Q: What is the target?

A: A HEPN domain-containing protein from an unclassified Candidatus Micrarchaeota, possibly just one domain of it.

Q: And the site?

A: A largely helical surface with adjoining loops, mixing hydrophobic, polar and charged side chains.

Q: The target sequence is: MTFEDCESKGLIRKSENAKDRVKQSLALGSKFLKSAQKNFQMDENEICEIIAYNALFHYARALLFNKGYIERSHSCLFIALKRLYPQLGEAINEADRIRVERHNLQYDGFASDAKSALYVLEFVRKFGKTSEELLGRQK

The starting design, an 81-residue minibinder, is: RRRRFFDDDDYFYDDPDYRRYLRRLLRRLRDRHPRVFRRAGLGPGARSMFRRADDPDDPGLAERLIAAIAEVAGAIWAALQ

Folding the sequences together gives this model.
Amino acid sequence: MTFEDCESKGLIRKSENAKDRVKQSLALGSKFLKSAQKNFQMDENEICEIIAYNALFHYARALLFNKGYIERSHSCLFIALKRLYPQLGEAINEADRIRVERHNLQYDGFASDAKSALYVLEFVRKFGKTSEELLGRQK
Amino acid sequence: RRRRFFDDDDYFYDDPDYRRYLRRLLRRLRDRHPRVFRRAGLGPGARSMFRRADDPDDPGLAERLIAAIAEVAGAIWAALQ
Repeated sequence: MTFEDCESKGLIRKSENAKDRVKQSLALGSKFLKSAQKNFQMDENEICEIIAYNALFHYARALLFNKGYIERSHSCLFIALKRLYPQLGEAINEADRIRVERHNLQYDGFASDAKSALYVLEFVRKFGKTSEELLGRQK
Repeated sequence: RRRRFFDDDDYFYDDPDYRRYLRRLLRRLRDRHPRVFRRAGLGPGARSMFRRADDPDDPGLAERLIAAIAEVAGAIWAALQ
């Protein structure tokens, strides 16, 4: 599926109000990242990973909003970001892998452990820092 | 996998297995901390799980469940400090 396919299906669309949502989306990313860290400290590895993905999602949305788009699909969000931020291609590819893996946690062979939860938590911290730096410097 | 064949991760498609999984996580938190959960169990995130609004830009029920889990976990964290 391409960016153009996502647009034609209405799963990505231009919005005049999208840029107004950047700050709030970054704040939500930070809030959920802090929540994920707390759950990791409580030995709640699955919950940590699920909430860390939610933080990642809101950071990713902020990047999309900055380009004047709103998404209605998690997969189309990352398809669009790969097009709109080619300089972030590797990070966006790994974020998309984490998106898929959040559904796999429900299966016994894929349940999170401390190592997996920490990996996702640290990836999202780094992705969030990159997002905040990129979007804070745009003005 | 059968879910990946039909897994369109858009906000209009319902993923009932994933929602059941998220509810199981919330129940697990409740079972581990029953007294704290009773005190905090009606937080804004948990309440919004049962009050749906049709908003085409809303990322969906799964994201609301994750927010509810985060609210409950936050209350537990505060009680453990």

Where do the answers come from?

A: Structures and outcomes alike are computed, not measured, with each effect drawn from comparing predicted interfaces. Every candidate makes replacements in the binder and is judged against the running best, initially the starting design.

Q: What does asparagine in place of Ile66, in helix 4, do?

A: It is predicted to weaken binding greatly. Ile66 rests against the target's Ile50, Ile51 and Asn54, whereas the candidate has no reliable placement. A polar amide probably suits that largely hydrophobic patch poorly.

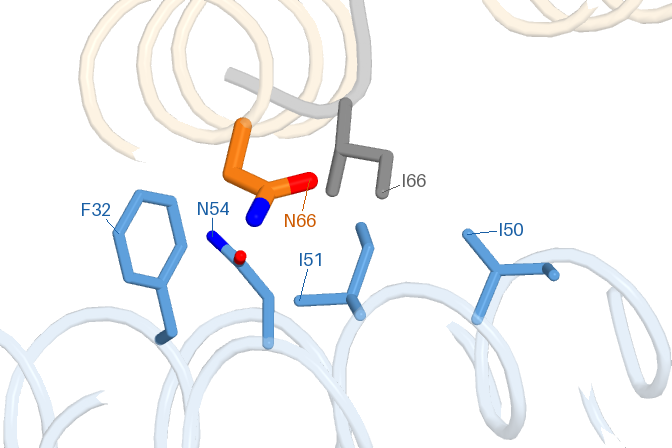
Asparagine in place of Ile66, overlaid on the earlier pose, with the old side chain gray, the new one orange and target Phe32, Ile50, Ile51 and Asn54 blue. Each close-up shows one of several predicted models, with close polar atoms joined by dashes; a bond that most other predictions lack is treated as absent in the text.

Q: And phenylalanine in place of Leu25, in helix 1?

A: The predicted effect is strongly negative. Leu25 fits against the target's Glu46 and Ile47, and with phenylalanine no dependable complex emerges. Both are hydrophobic, so the ring's bulk or shape may be the problem.

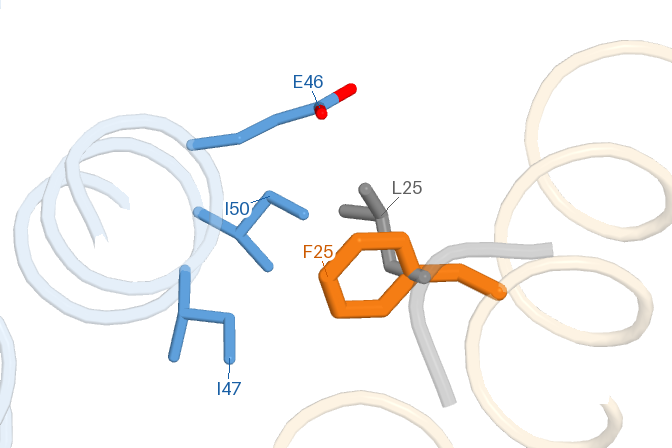
Phenylalanine in place of Leu25, beside target Glu46, Ile47 and Ile50.

Q: How about aspartate in place of Glu63, in helix 4?

A: That is predicted to be deleterious. The shorter acid trades a hydrogen bond to the target's His74 for one to Asn54. Elsewhere, binder Ala70 gains contact with target Ile51, while binder Asp57 loses its salt bridge to target Arg13. The charge is unchanged, so reach may matter.

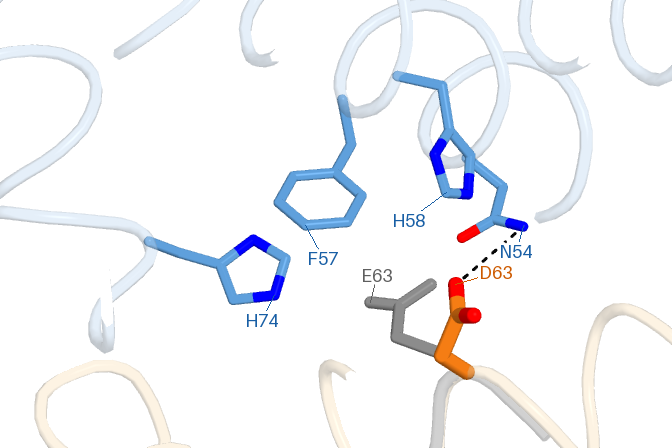
Aspartate in place of Glu63, with target Asn54, Phe57, His58 and His74.

Q: Glutamine in place of Arg1, at the start of the chain?

A: The predicted effect is neutral, so the running best stays. Arg1's contact with target Phe110 disappears, and binder His33 gains a hydrogen bond to target Glu44. The terminal contact seems dispensable.

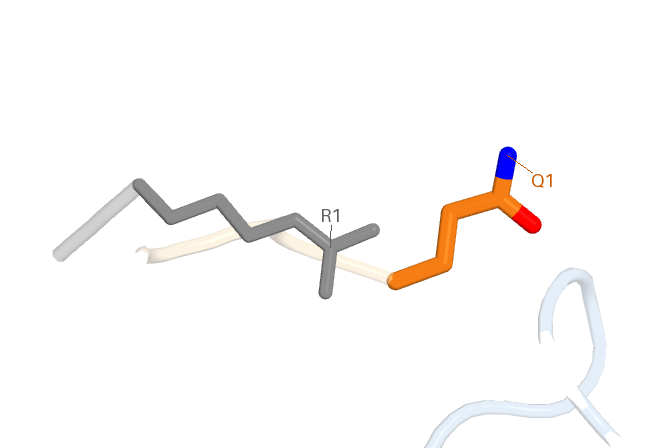
Glutamine in place of Arg1, with the old binder overlaid on the new pose and no target residue near enough to draw.

Q: What about phenylalanine in place of Tyr21, aspartate in place of Leu25 and threonine in place of Glu63?

A: Together they are predicted to weaken binding sharply, leaving the pose uncertain. Tyr21, in helix 1, normally hydrogen-bonds to the target's Glu46 and lies against Ile50, Leu105 and Gln106. Aspartate at 25 would bring negative charge near that same Glu46, a plausible cause, though not an isolated one.

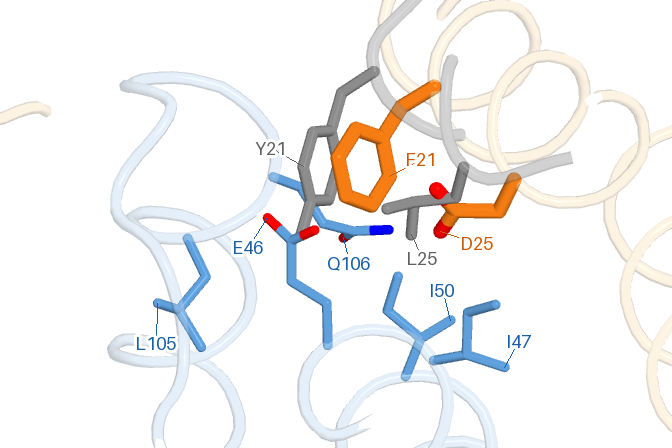
Phenylalanine in place of Tyr21 and aspartate in place of Leu25, near target Glu46, Ile47, Ile50, Leu105 and Gln106.

Q: Glutamate in place of Tyr21, tyrosine in place of Leu29 and glycine in place of Pro56?

A: This candidate is predicted to be highly deleterious, with no trustworthy pose. Originally, Leu29 in helix 1 touches the target's Glu44 and Ile47, and the backbone of loop residue Pro56 hydrogen-bonds to target Arg72. An acid replacing Tyr21's ring, extra bulk at 29 or a looser loop could each contribute.

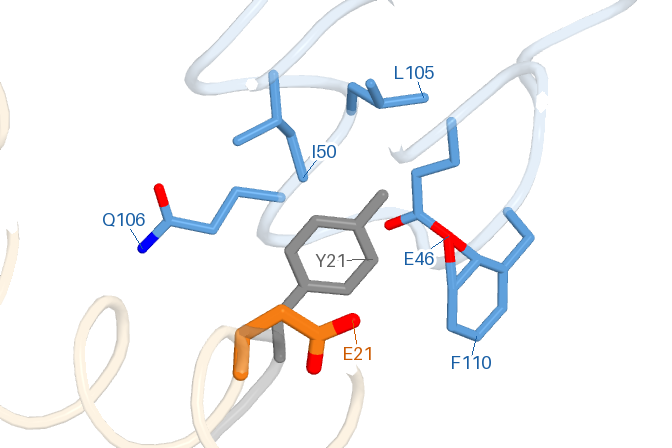
Glutamate in place of Tyr21, with target Glu46, Ile50, Leu105 and Gln106.

Q: Within helix 4, what about methionine in place of both Glu63 and Ile66, and valine in place of Ile69?

A: The predicted effect is negative and large. Met63 meets target Phe57 instead of bonding to His74, Met66 keeps Ile50 and Asn54 but loses Ile51, and Val69 only grazes target Ile47, where Ile69 sits snugly. The binder shifts, and its Asp9 lets go of target His74 and Arg102. Hydrophobicity alone apparently cannot preserve this fit.

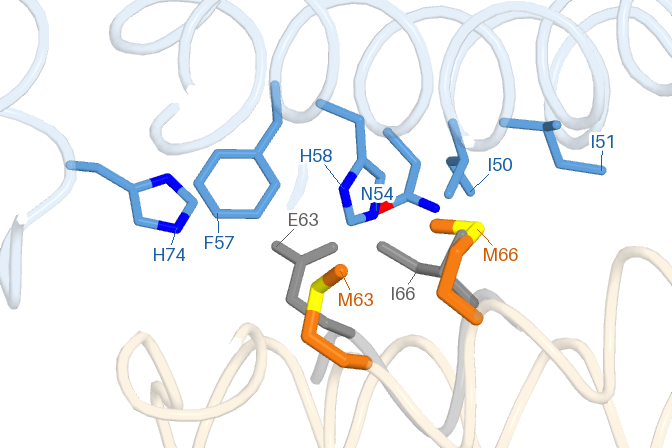
Methionine in place of Ile66 and Glu63, with target Ile50, Ile51, Asn54, Phe57 and His74.

Q: Glutamine in place of Tyr11, valine in place of Pro59 and glutamate in place of Trp77?

A: These are predicted to weaken binding substantially. Loop residue Tyr11 nestles against the target's Phe57 and Glu71 through His74, with hydrogen bonds to Glu71 and Arg72, and Pro59 also touches Phe57. Neither replacement holds a lasting contact. In helix 4, Glu77 keeps target Lys38 but gives up Gln41 and Met42. The pose moves, perhaps because packing is lost in several places at once.

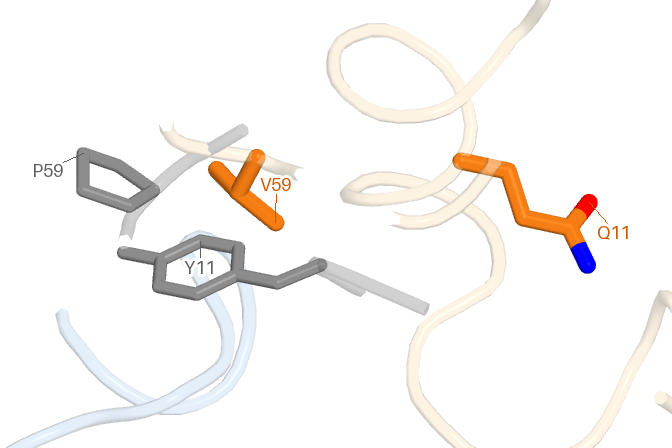
Glutamine in place of Tyr11 and valine in place of Pro59, with the old binder overlaid on the new pose and no target residue within drawing range.

Q: Phenylalanine in place of Arg1, asparagine in place of Asp10 and threonine in place of Tyr18?

A: The set is predicted to be neutral and is not kept. Phe1 and Asn10 find no stable partner. In helix 1, Thr18 exchanges tyrosine's packing against target Ile50, Arg102 and His103 for a hydrogen bond to Gln106. The binder shifts and its Asp9 loses salt bridges, but its Phe12 now reaches target Ile50, which may compensate.

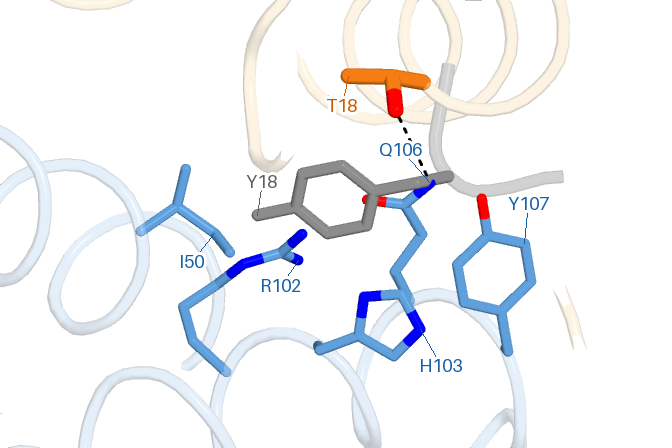
Threonine in place of Tyr18, with target Ile50, Arg102, His103 and Gln106.

Q: Tryptophan in place of both Phe12 and Ile69, with valine in place of Ala73?

A: The predicted effect is heavily negative, and the binder's position becomes unclear. Beforehand, loop residue Phe12 leans on target Arg72, Ile69 meets Ile47, and Ala73 in helix 4 brushes Asn39 and Met42. Every replacement adds bulk, so crowding is plausible, but its location is unresolved.

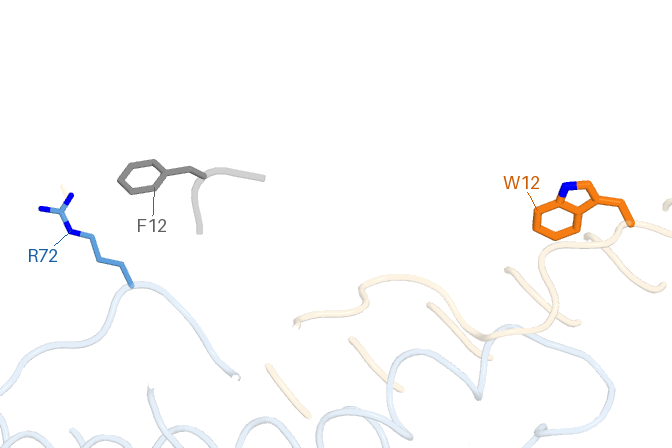
Tryptophan in place of Phe12, overlaid on the earlier pose, beside target Arg72.

Q: Phenylalanine in place of Tyr18, aspartate in place of Tyr21 and valine in place of Ile69?

A: The combination is predicted to be very deleterious and yields no credible pose. Position 18 keeps its ring, but Asp21 would set an acid beside the target's Glu46, and Val69 offers less surface to target Ile47. Either could matter.

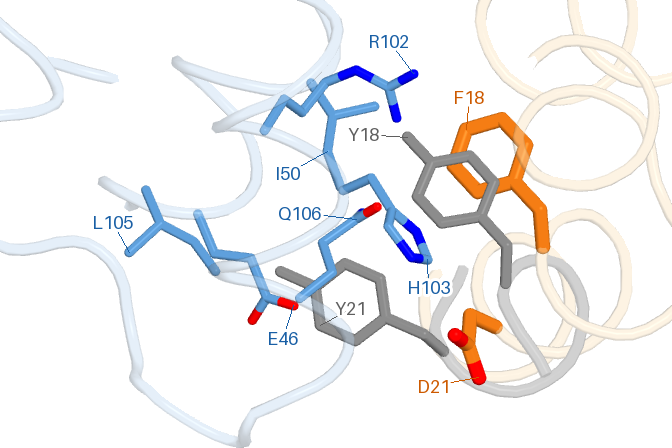
Phenylalanine in place of Tyr18 and aspartate in place of Tyr21, near target Glu46, Ile50, Arg102, His103 and Leu105.

Q: Arginine in place of Tyr21, leucine in place of Glu63 and proline in place of Ile76?

A: They are predicted to weaken binding severely, with no settled arrangement. Ile76 only skims target Met42, but proline could disrupt helix 4. Tyr21's ring and Glu63's hydrogen-bonding group also go, so the cause is ambiguous.

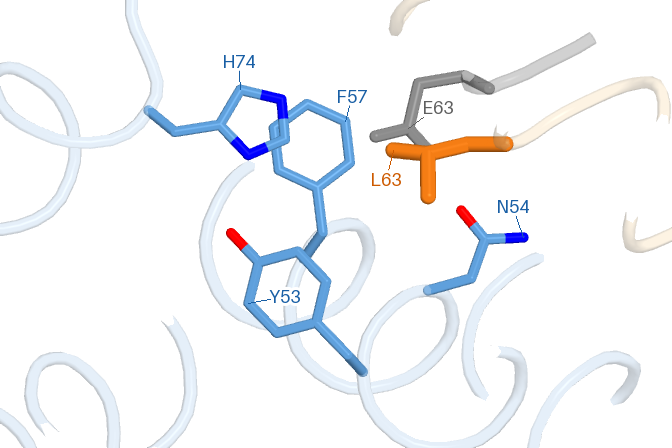
Leucine in place of Glu63, with target Tyr53, Asn54, Phe57 and His74.

Q: What about serine in place of Ala73?

A: The predicted effect is positive, and this becomes the running best. Where alanine scarcely reaches the target's Asn39 and Met42, serine hydrogen-bonds to Asn39. Its hydroxyl probably supplies a partner for that amide while adding little bulk.

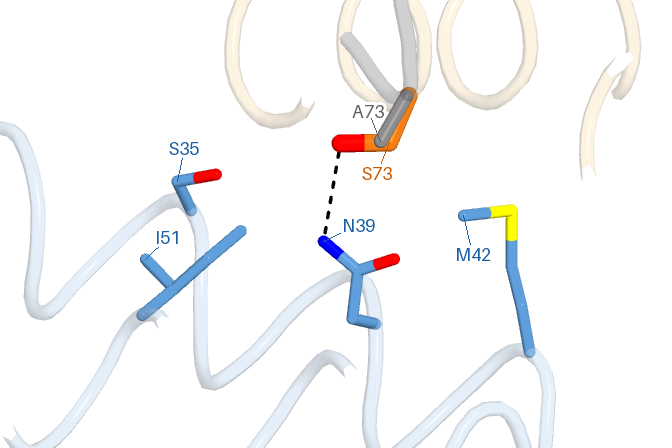
Serine in place of Ala73, with target Ser35, Asn39, Met42 and Ile51.

Q: And phenylalanine in place of Tyr21 by itself?

A: It is predicted to be neutral, so tyrosine stays. The ring still lies against target Ile50, Leu105 and Gln106, although the hydrogen bond to Glu46 goes, as does binder Leu25's contact there. This suggests the ring matters more than the hydroxyl, and that the earlier combination containing Phe21 suffered from its other replacements.

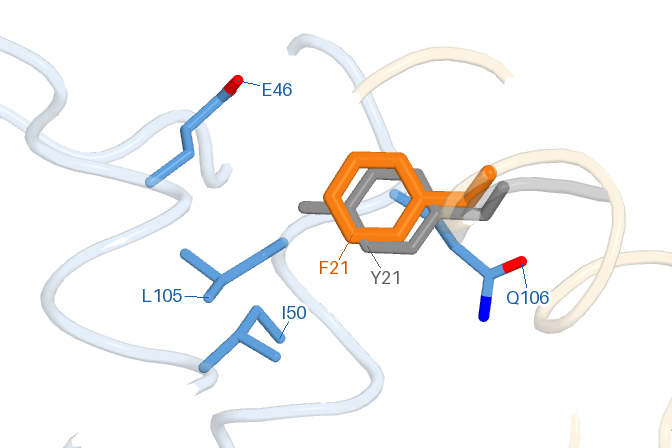
Phenylalanine in place of Tyr21, with target Glu46, Ile50, Leu105 and Gln106.

Q: Asparagine in place of Tyr21, lysine in place of Arg32 and tyrosine in place of Ile69?

A: Here the predicted effect is steeply negative, without a convincing pose. Arg32, in helix 1, forms a salt bridge with target Glu44, and lysine retains the necessary charge. Losing the ring at 21 or crowding target Ile47 from 69 seems likelier to be responsible.

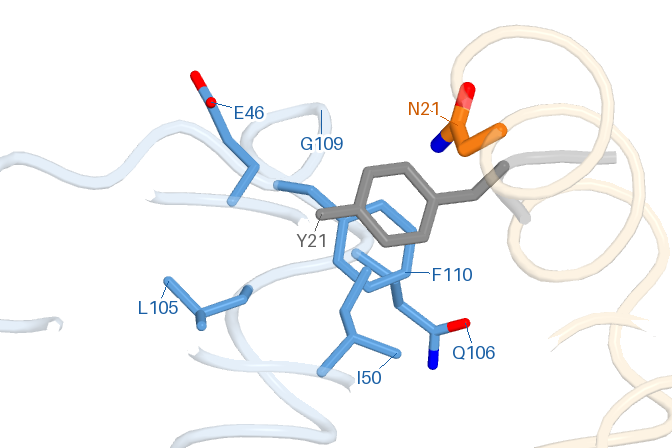
Asparagine in place of Tyr21, with target Glu46, Ile50, Leu105 and Gln106.

Q: Lysine in place of both Arg3 and Arg28, with phenylalanine in place of Ala67?

A: Overall, this is predicted to be neutral and is not carried forward. Position 3 has no persistent contact either way. In helix 1, Arg28's salt bridges to target Glu44 and Glu46 fade to glancing contacts. Meanwhile Phe67 settles against target Leu28 and Phe32, and binder Asp8 pairs with target Arg99 and Arg102. Gains and losses may cancel.

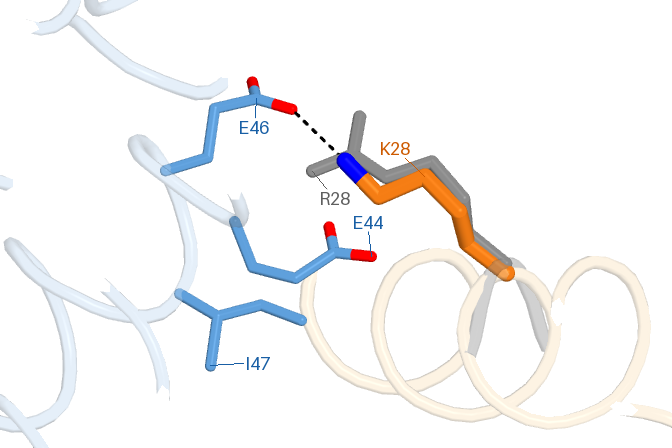
Lysine in place of Arg28, near target Glu44, Glu46 and Ile47.

Q: Tryptophan in place of Ile69 alone?

A: That is predicted to weaken binding greatly. Isoleucine's fit against target Ile47 gives way to an uncertain pose. Tryptophan is probably too large here, which could suffice to explain the earlier combination containing it.

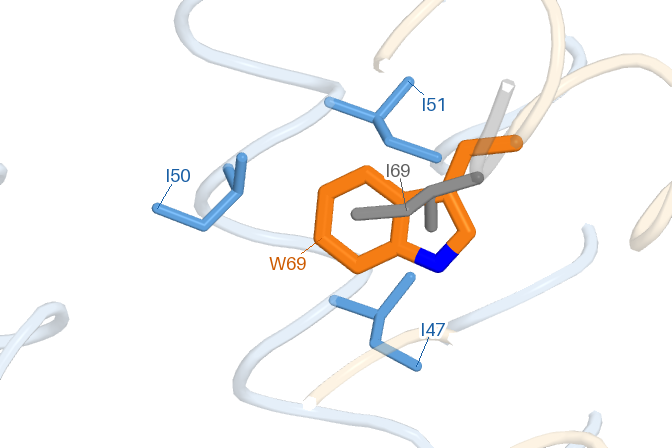
Tryptophan in place of Ile69, with target Ile47, Ile50 and Ile51.

Q: Glutamate in place of Arg35, proline in place of Gly41 and tyrosine in place of Trp77?

A: This candidate is predicted to be beneficial and becomes the running best, keeping all three. Position 35, in helix 2, and position 41, in a loop, make no regular target contact before or after. Tyr77 preserves the packing against target Lys38, Gln41 and Met42 and adds a hydrogen bond to Gln41. That may explain the gain, though the other replacements could act through the binder's fold.

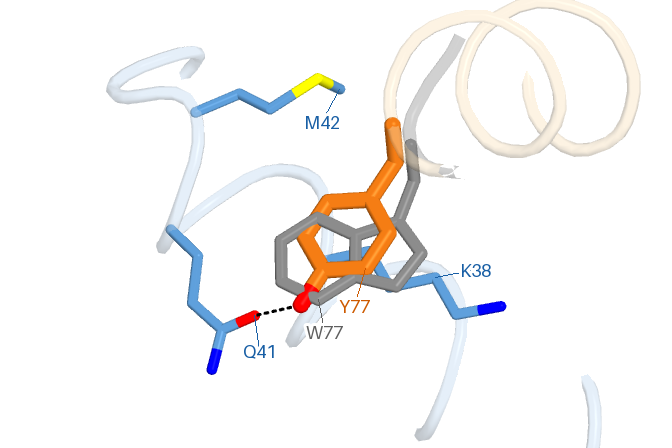
Tyrosine in place of Trp77, with target Lys38, Gln41 and Met42.

Q: Glutamate in place of Asp15, methionine in place of Arg24 and lysine in place of Arg32?

A: The predicted effect is neutral, leaving the running best unchanged. Positions 15 and 24 lose only faint contacts, with target His103 and Gln106 respectively. Lys32 maintains the salt bridge to target Glu44, which binder Arg28 also joins, while some contacts of binder Asp9, Tyr18 and Tyr21 lapse. Either positive side chain appears workable at 32.

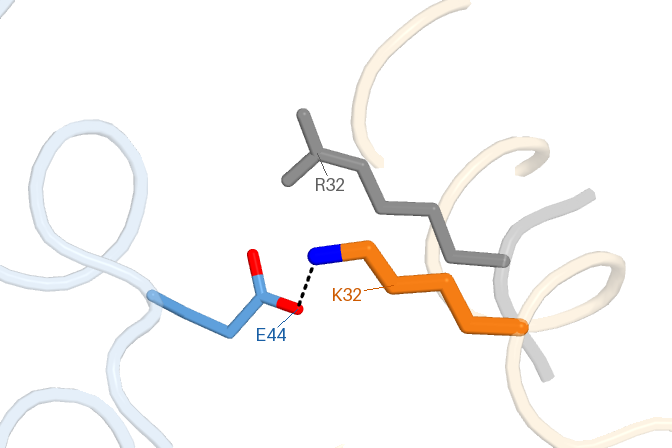
Lysine in place of Arg32, beside target Glu44.

Q: Which design is best overall?

A: The one carrying Glu35, Pro41, Ser73 and Tyr77. It is predicted to bind far more strongly than the start, with a confidently modelled interface.

Its sequence is: RRRRFFDDDDYFYDDPDYRRYLRRLLRRLRDRHPEVFRRAPLGPGARSMFRRADDPDDPGLAERLIAAIAEVSGAIYAALQ

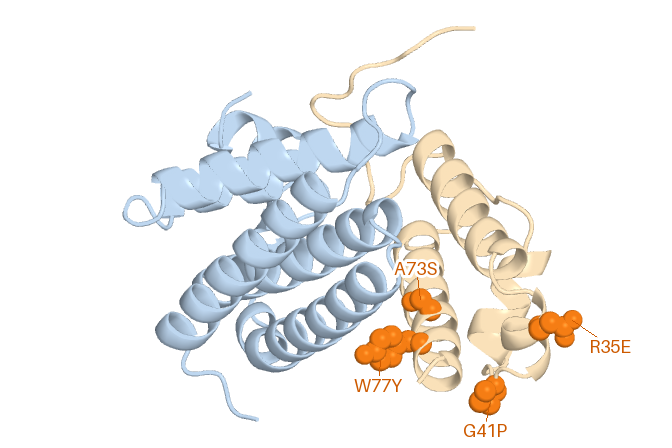
The final complex, with the target pale blue, the binder pale orange and side chains that differ from the start as orange spheres.

Q: What does this target want from a binder?

A: The predictions favor helices 1 and 4 closely fitted around the target's Ile47 and Ile50. That means an aromatic ring at binder position 21, leucine at 25, and isoleucine at 66 and 69, supported by Leu29 against target Ile47 and Ala70 against target Phe32.

Around that core, they favor positive side chains at 28 and 32 facing target Glu46 and Glu44, and glutamate over aspartate at 63, which ends up bonding to target Asn54 and His58. Serine at 73 suits target Asn39, and tyrosine at 77 appears to suit target Gln41, with binder Ile76 and Leu80 covering target Met42.

They argue against bulky rings at 25 or 69 and a polar amide at 66. Removing the ring at 21 also looks risky, although that evidence comes only from combined replacements.